Mutating a nanobody against human GADD45 gamma

The target is human growth arrest and DNA damage-inducible protein GADD45 gamma.

Target sequence: MTLEEVRGQDTVPESTARMQGAGKALHELLLSAQRQGCLTAGVYESAKVLNVDPDNVTFCVLAAGEEDEGDIALQIHFTLIQAFCCENDIDIVRVGDVQRLAAIVGAGEEAGAPGDLHCILISNPNEDAWKDPALEKLSLFCEESRSVNDWVPSITLPE

Starting nanobody, numbered sequentially rather than by an antibody scheme: EVQLVESGGRLVRTGGSLRLSCAASGFTFSNYPFGWFRQAPGKEREVVAAIHRNESITWHADFVKGRFTISRDNAKNTVYLQMNSLKPEDTAVYYCAAVPEEYRSSSGGNLYWGQGTQVTVSS

Folding the sequences together gives this model.
Amino acid sequence: MTLEEVRGQDTVPESTARMQGAGKALHELLLSAQRQGCLTAGVYESAKVLNVDPDNVTFCVLAAGEEDEGDIALQIHFTLIQAFCCENDIDIVRVGDVQRLAAIVGAGEEAGAPGDLHCILISNPNEDAWKDPALEKLSLFCEESRSVNDWVPSITLPE
Amino acid sequence: EVQLVESGGRLVRTGGSLRLSCAASGFTFSNYPFGWFRQAPGKEREVVAAIHRNESITWHADFVKGRFTISRDNAKNTVYLQMNSLKPEDTAVYYCAAVPEEYRSSSGGNLYWGQGTQVTVSS
Repeated sequence: MTLEEVRGQDTVPESTARMQGAGKALHELLLSAQRQGCLTAGVYESAKVLNVDPDNVTFCVLAAGEEDEGDIALQIHFTLIQAFCCENDIDIVRVGDVQRLAAIVGAGEEAGAPGDLHCILISNPNEDAWKDPALEKLSLFCEESRSVNDWVPSITLPE
Repeated sequence: EVQLVESGGRLVRTGGSLRLSCAASGFTFSNYPFGWFRQAPGKEREVVAAIHRNESITWHADFVKGRFTISRDNAKNTVYLQMNSLKPEDTAVYYCAAVPEEYRSSSGGNLYWGQGTQVTVSS
């Protein structure tokens, strides 16, 4: 009997719980930010916000599925947004399920534009949002991910 | 109507330096991010560096990091690629591209390309 067989399996349940916790926190943060009007959606709209008022941005979500792999313009925009967030200490994650993200935020369809959800920024909603437990949990998640060289960690949104 | 014209490509020796220029016209230059790409014979085109409309925000591929520097001059409507410590594997046609933002969003990722400038690095 080896210690690996007895204890090595415990890291999988803890890693799964960590990922599920991050997904739930992101879901809660997106809903909260949307209700408070602190959510910017779209690559072009997000770039404008970052250019004008980056100090007010607290979190960034990059979303792309497999259908986006051939979109060179999107890849360049993502690369530049990632560089900007790192330079300005803005926590950033990526999400692979664009459809699930759209279901959570329902962003922008009534505004008459196709809903571009490839980039979502969460701005400082109000003074109470700086103490949001979901945002604190995500900040820790990103900090832990950076410690293992995962600078833009992936998050799986819950059902 | 959109035009990008690269220049500056030539033959240089290993370890040498070269600056490429990309002159842009037909659109409001300061509103666009830009990229430099390269394509060696028989290989796929690859991104070398990119620059935001905020000129302080740049990105460089790992294979050129520390050796190449992208920059822009909005007054001259020109994007530059400063290339130092050149190696034979940097031999390629270099392309400048403008990344669409608002007016071309329906194109879904098409870039505006220049015709390219040849860089050849000899031993």

All structures and binding outcomes here are computed predictions, not measurements.

The first variant changes the binder's H to D at position 52, P to S at position 100 and E to D at position 101. Originally, H52 in CDR2 rests on target L80, while in CDR3, P100 makes a backbone hydrogen bond to target H77 and E101 lies against target Y44. By the score, the variant is inferior to the starting design, which remains the current lead. No reliable pose emerges, so the contacts cannot explain the loss.

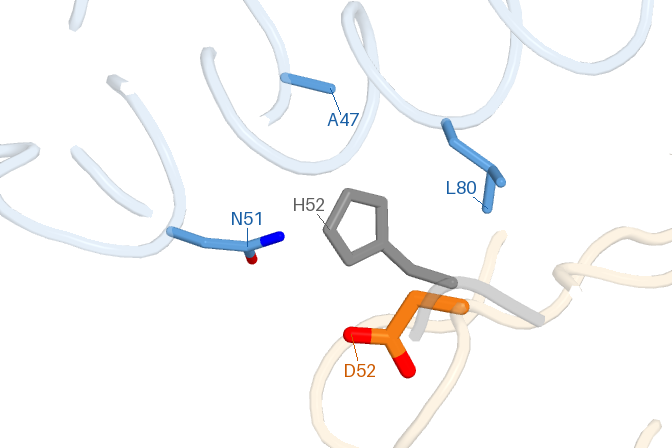
H to D at binder position 52, with the old side chain gray, the new one orange, and target A47, N51 and L80 blue. Here and below, any dashes link polar atoms that lie close in one sampled model; only those that persist from model to model count as bonds in the text.

Next comes L to F at position 111, a CDR3 residue touching target I72 and A73. The result is inferior by the score. The ring keeps both contacts and adds target I76, but the pose shifts, bringing binder W59 and K65 to the target's N terminus. The larger side chain may fit only by displacing the binder.

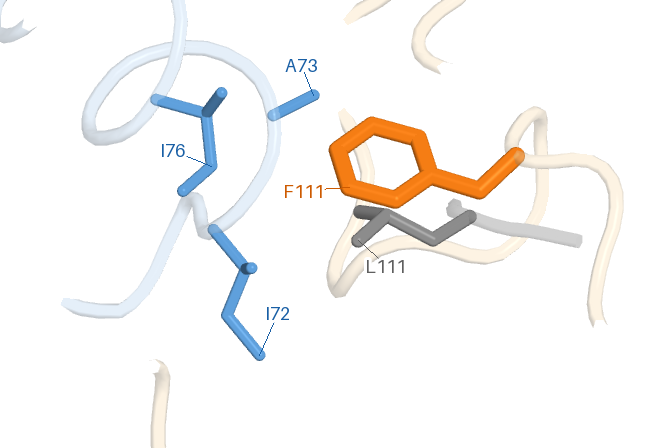
L to F at binder position 111, with target I72, A73 and I76.

The mutation S to P at position 105 replaces a CDR3 serine that has no lasting target contact. This variant is superior by the score and becomes the current lead. The proline sits against target loop residues D116 and H118, and binder Y103 now reaches target A73 and D116. Proline restricts the backbone, so it probably helps shape CDR3 as well as offering a packing surface.

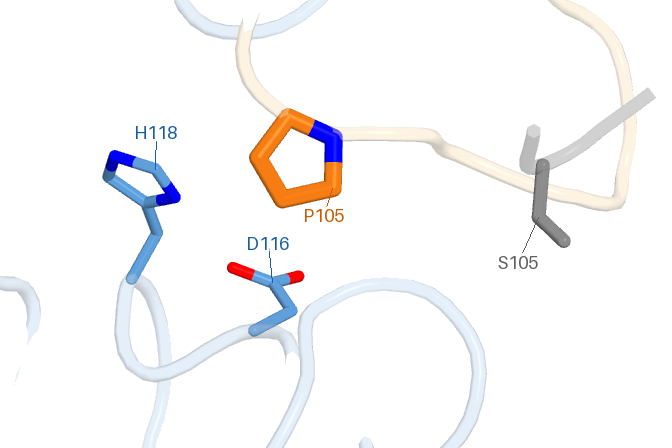
S to P at binder position 105, with target D116 and H118 and the old binder overlaid on the new pose.

Another CDR3 mutation, P to T at position 100, alters a residue that now only grazes target H77. The score is essentially unchanged, and proline stays. Threonine grazes H77 too, while packing elsewhere is both gained and lost. The proline ring seems dispensable here.

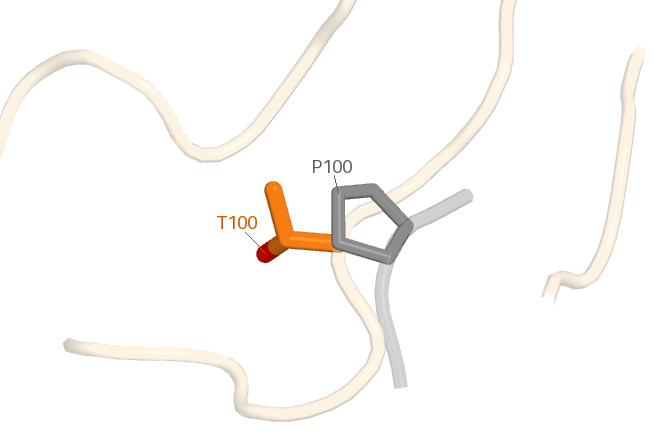
P to T at binder position 100.

In CDR1, P to H at position 33 changes a residue lying on target L80. It proves superior by the score and is carried forward. Histidine keeps the L80 contact, and binder framework residue V47 gains one with target Q75. A flat ring may cover the leucine better than proline does.

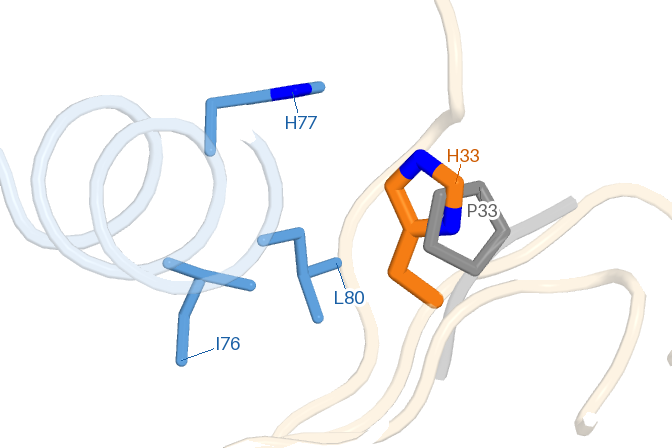
P to H at binder position 33, with target I76, H77 and L80.

One variant combines W to L at position 59, V to S at position 99 and E to Y at position 101. In the current lead, W59 of CDR2 touches target T79, V99 sits among target A73, I76 and H77, and E101 meets target Y44. The combination is far inferior by the score and yields no trustworthy pose. Shrinking the tryptophan and replacing valine with a polar residue plausibly removes nonpolar cover from the target helix, but no mutation can be blamed individually.

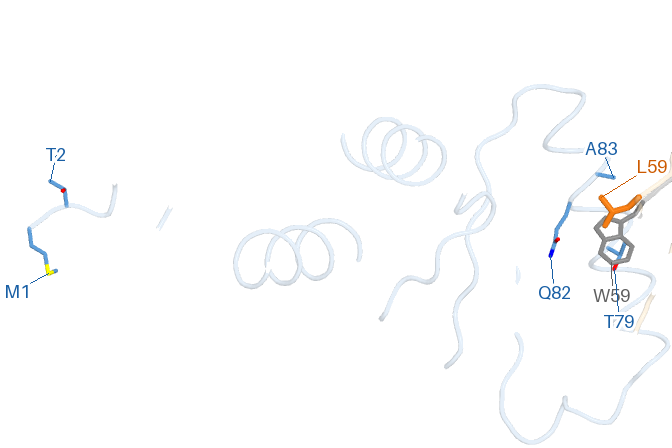
W to L at binder position 59, with target residues including T79, Q82 and A83.

The next variant carries H to L at position 33, H to R at position 52 and P to S at position 105. Both histidines contact target L80 beforehand, and the proline contacts target D116. By the score it is inferior to the current lead. The binder docks differently: L33 meets target I76 and T79, R52 hydrogen bonds to target Q75, and S105 to target N149. These new bonds apparently do not compensate for losing the earlier arrangement.

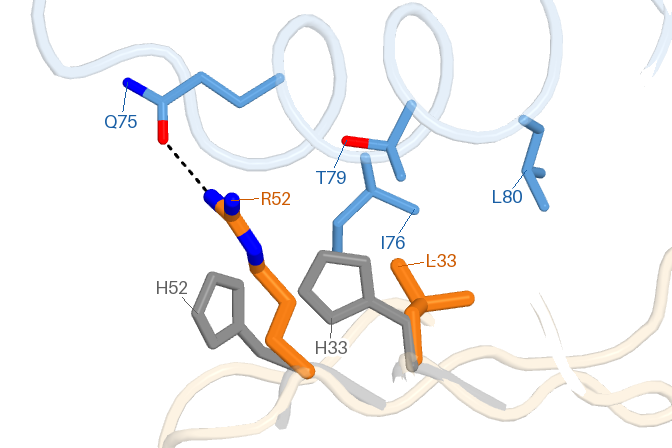
H to L at binder position 33 and H to R at position 52, with target Q75, I76, T79 and L80 and the old binder overlaid on the new pose.

Another set is H to W at position 33, E to F at position 102 and P to Y at position 105, where the old residues touch target L80, Y44 and D116, respectively. This is far inferior by the score, and the binder cannot be placed with confidence. Three bulky rings may crowd the interface, or CDR3 may lose its shape without the proline; this variant cannot separate the two.

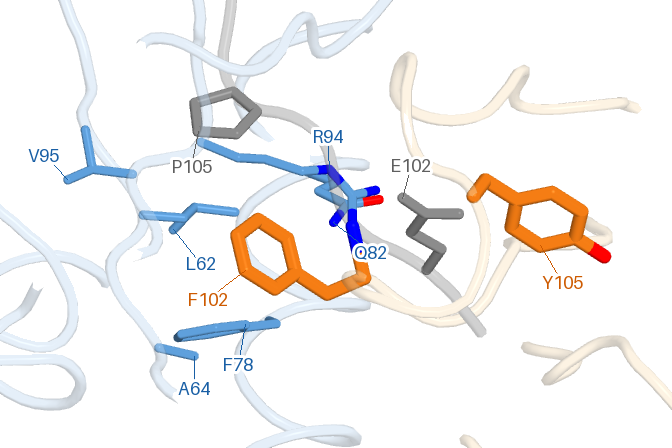
E to F at binder position 102 and P to Y at position 105, with target residues including F78, Q82 and R94 and the old binder overlaid on the new pose.

On its own, H to Y at position 33 exchanges the ring resting on target L80. The variant is slightly superior by the score and takes over as the current lead. Tyrosine spans target H77 and L80, although binder V47 loses target Q75. The longer ring's reach along the helix may account for the small gain.

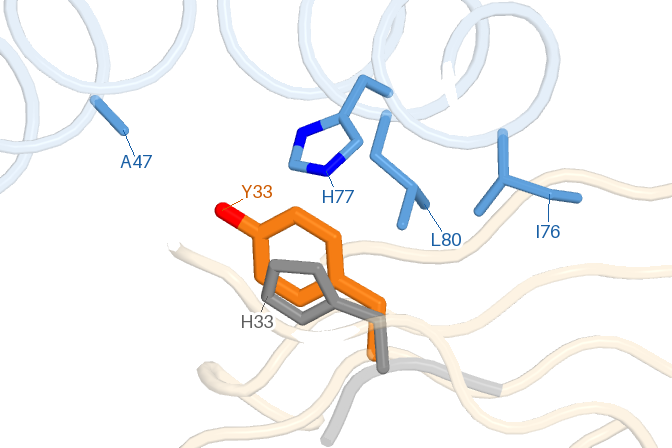
H to Y at binder position 33, with target A47, I76, H77 and L80.

Then Y to N at position 33 puts a small amide in place of the ring touching target H77 and L80. Asparagine is inferior by the score. It retains only L80, and although binder R45 gains contacts, binder F37 loses target I76 and binder I57 loses target A83. A small polar group likely covers this patch less well than a ring.

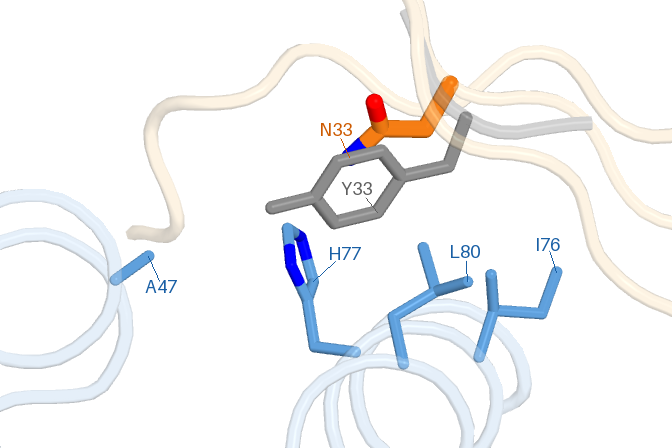
Y to N at binder position 33, with target A47, I76, H77 and L80.

The mutation P to T at position 100 recurs, now where the proline makes a backbone hydrogen bond to target H77. The two designs are about level by the score, so the current lead stands. Threonine preserves the bond, as is reasonable for an interaction made through the main chain.

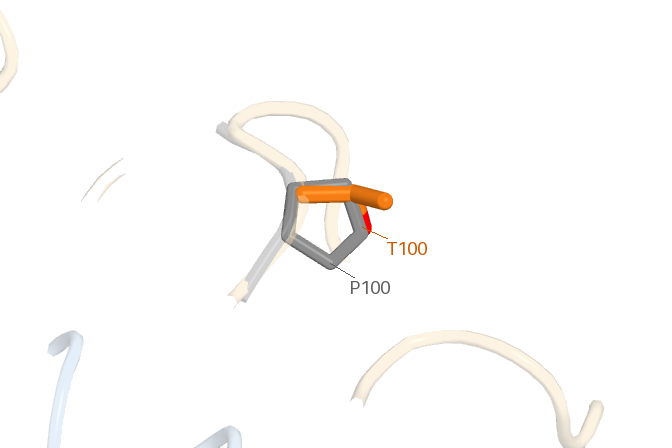
P to T at binder position 100.

With Y to R at position 103, the change falls on a CDR3 tyrosine that nestles among target V43, D71, L74, H77 and D116 and hydrogen bonds to D71. The variant is far inferior by the score, with no dependable pose. Arginine could in principle pair with the aspartates, but this site seems to need what tyrosine combines: a rigid ring for packing and a hydroxyl for hydrogen bonding.

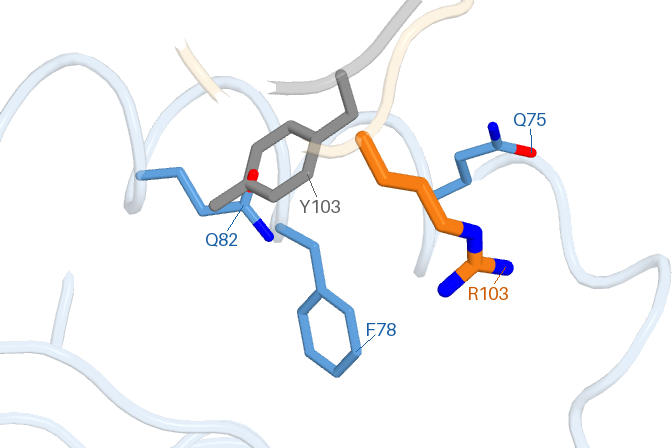
Y to R at binder position 103, with target Q75, F78 and Q82 and the old binder overlaid on the new pose.

Three mutations arrive together: Y to H at position 33, P to T at position 100 and G to D at position 108. Beforehand, Y33 covers target H77 and L80, P100 has its backbone bond to target H77, and G108 in CDR3 brushes target D71. Slightly superior by the score, this variant becomes the current lead. H33 touches only L80, T100 keeps the bond, and D108 has no stable partner. Binder A50, P105 and L111 gain contacts with target I76, H118 and A73, respectively, which suggests a subtly better seating that cannot be credited to any one mutation.

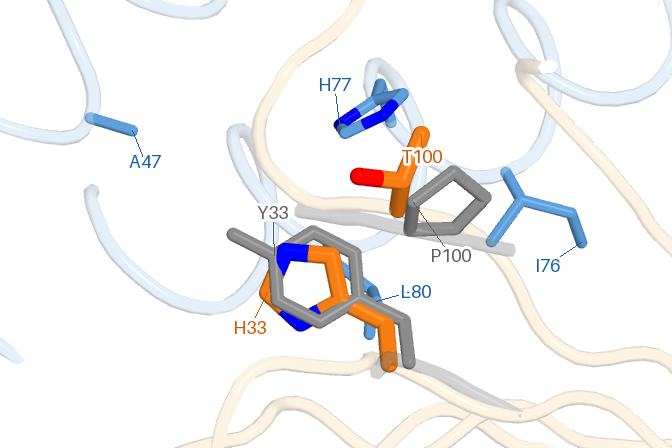
Y to H at binder position 33 and P to T at position 100, with target A47, I76, H77 and L80.

The single mutation P to S at position 105 changes the residue lying against target D116 and H118. By the score, it is far inferior. Serine makes no persistent contact, and binder A50 and I57 lose target I76 and A83. A new salt bridge from binder R104 to target E45 does not rescue it. This supports the idea that the proline both packs and organizes the loop.

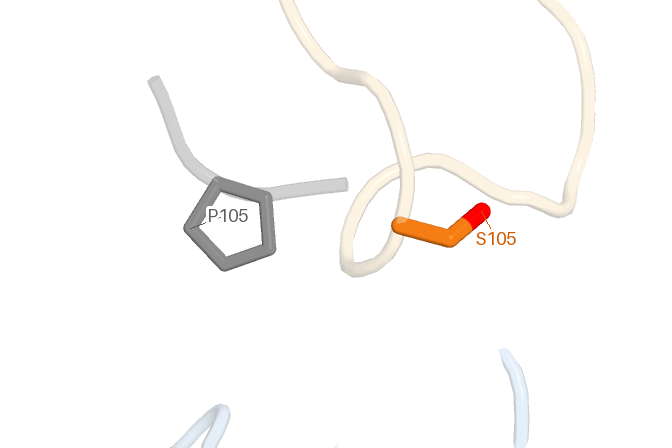
P to S at binder position 105, with the old binder overlaid on the new pose.

Nearby, E to D at position 102 shortens a side chain leaning on target Y44. The score hardly moves, and glutamate is retained. Aspartate still reaches Y44, so either length of acid appears adequate.

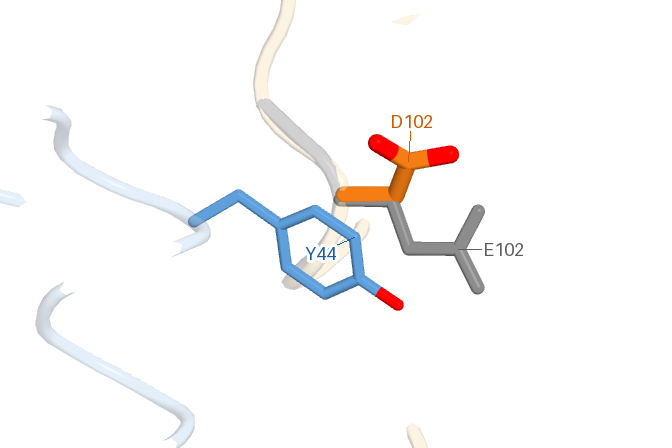
E to D at binder position 102, with target Y44.

In CDR2, a variant joins H to T at position 52, R to S at position 53 and E to G at position 55. H52 rests on target L80, R53 skims target N51, and E55 has no regular contact. The result is slightly superior by the score, and all three enter the current lead. T52 keeps L80, while S53 and G55 make no sustained contact. Elsewhere contacts are only lost, including binder E101's hydrogen bond to target N51, so they do not explain the gain.

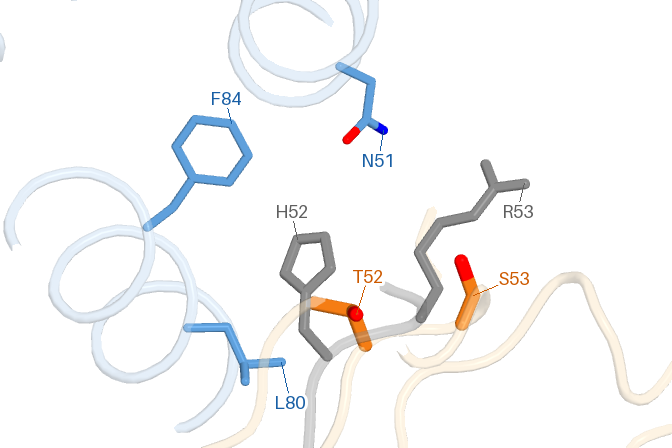
H to T at binder position 52 and R to S at position 53, with target N51, L80 and F84.

Back in CDR3, E to D at position 101 affects a residue now only lightly touching target Y44 and H77. The variant is comparable by the score and is not adopted. Aspartate makes the same faint contacts, suggesting a peripheral position, although binder Y103 stops packing against target D71.

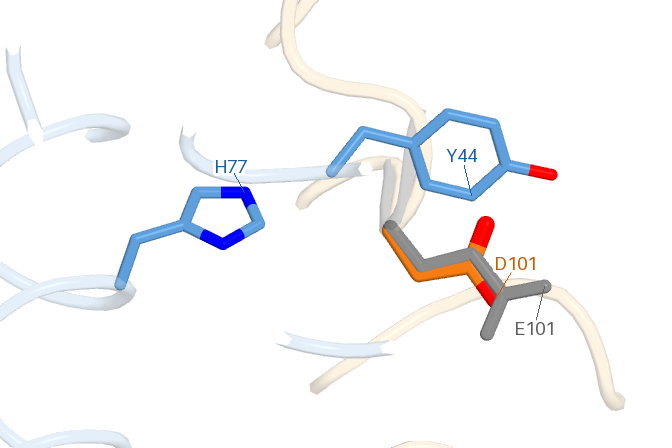
E to D at binder position 101, with target Y44 and H77.

The mutation E to M at position 101 removes the charge from that same residue at the edge of target Y44 and H77. Methionine is slightly inferior by the score. It only brushes those two and target N51, and binder Y103 again loses its packing on target D71. Since aspartate shares that loss, a likelier cause is a nonpolar side chain with little to bury itself against.

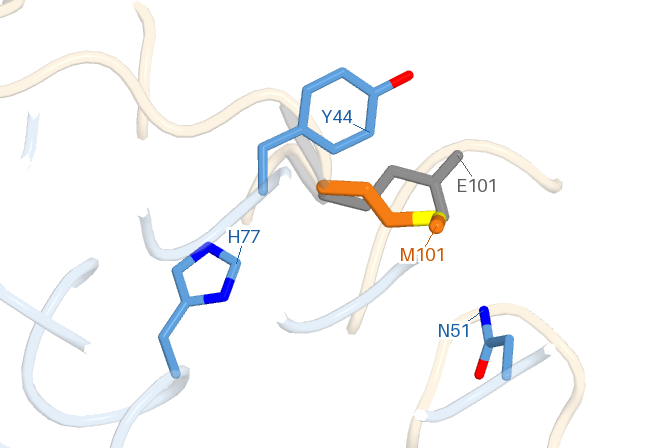
E to M at binder position 101, with target Y44, N51 and H77.

In CDR2, T to Q at position 52 lengthens the residue resting on target L80. The score is about the same, and threonine stays. Glutamine gives up L80 for a hydrogen bond to target N51, apparently an even trade.

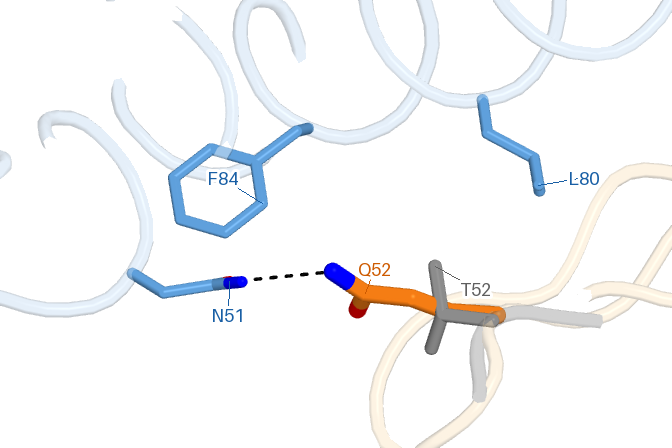
T to Q at binder position 52, with target N51, L80 and F84.

The best design overall carries H33, T52, S53, G55, T100, P105 and D108 in place of the starting residues. It is far superior to the start by the score, and its interface is predicted with confidence.

Its sequence: EVQLVESGGRLVRTGGSLRLSCAASGFTFSNYHFGWFRQAPGKEREVVAAITSNGSITWHADFVKGRFTISRDNAKNTVYLQMNSLKPEDTAVYYCAAVTEEYRPSSDGNLYWGQGTQVTVSS

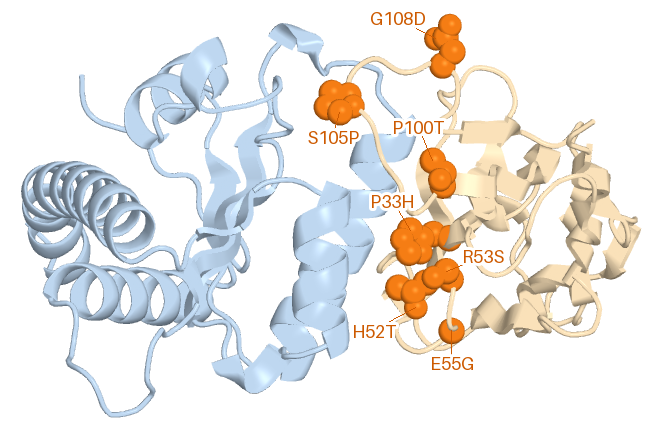
The final complex, with the target pale blue, the binder pale orange and side chains that differ from the start as orange spheres.

The predictions favor a binder that covers the target helix from I72 to F84 with mostly nonpolar side chains. Binder F37, L111 and W113 meet target I72; binder F37, A50 and V99 meet target I76; binder W59 covers target T79; and binder I57 reaches target A83 and F84. The clearest preferences lie in CDR3: tyrosine at position 103, packed between target helix and loop residues and hydrogen bonded to target D71, and proline at position 105 against target D116 and H118. At binder position 33, a histidine or tyrosine ring over target L80 is favored.

Other binder positions allow more choice. Position 100 bonds to target H77 with either proline or threonine, positions 101 and 102 accept either acid, and position 52 accommodates histidine, threonine or glutamine. The predictions disfavor arginine at 103 and serine at 105 strongly, asparagine at 33 and phenylalanine at 111 plainly, and methionine at 101 slightly. They also weigh against replacing W59, V99 and E101 together, or placing large aromatics at 33, 102 and 105 at once, though those warnings apply only to the combinations tried.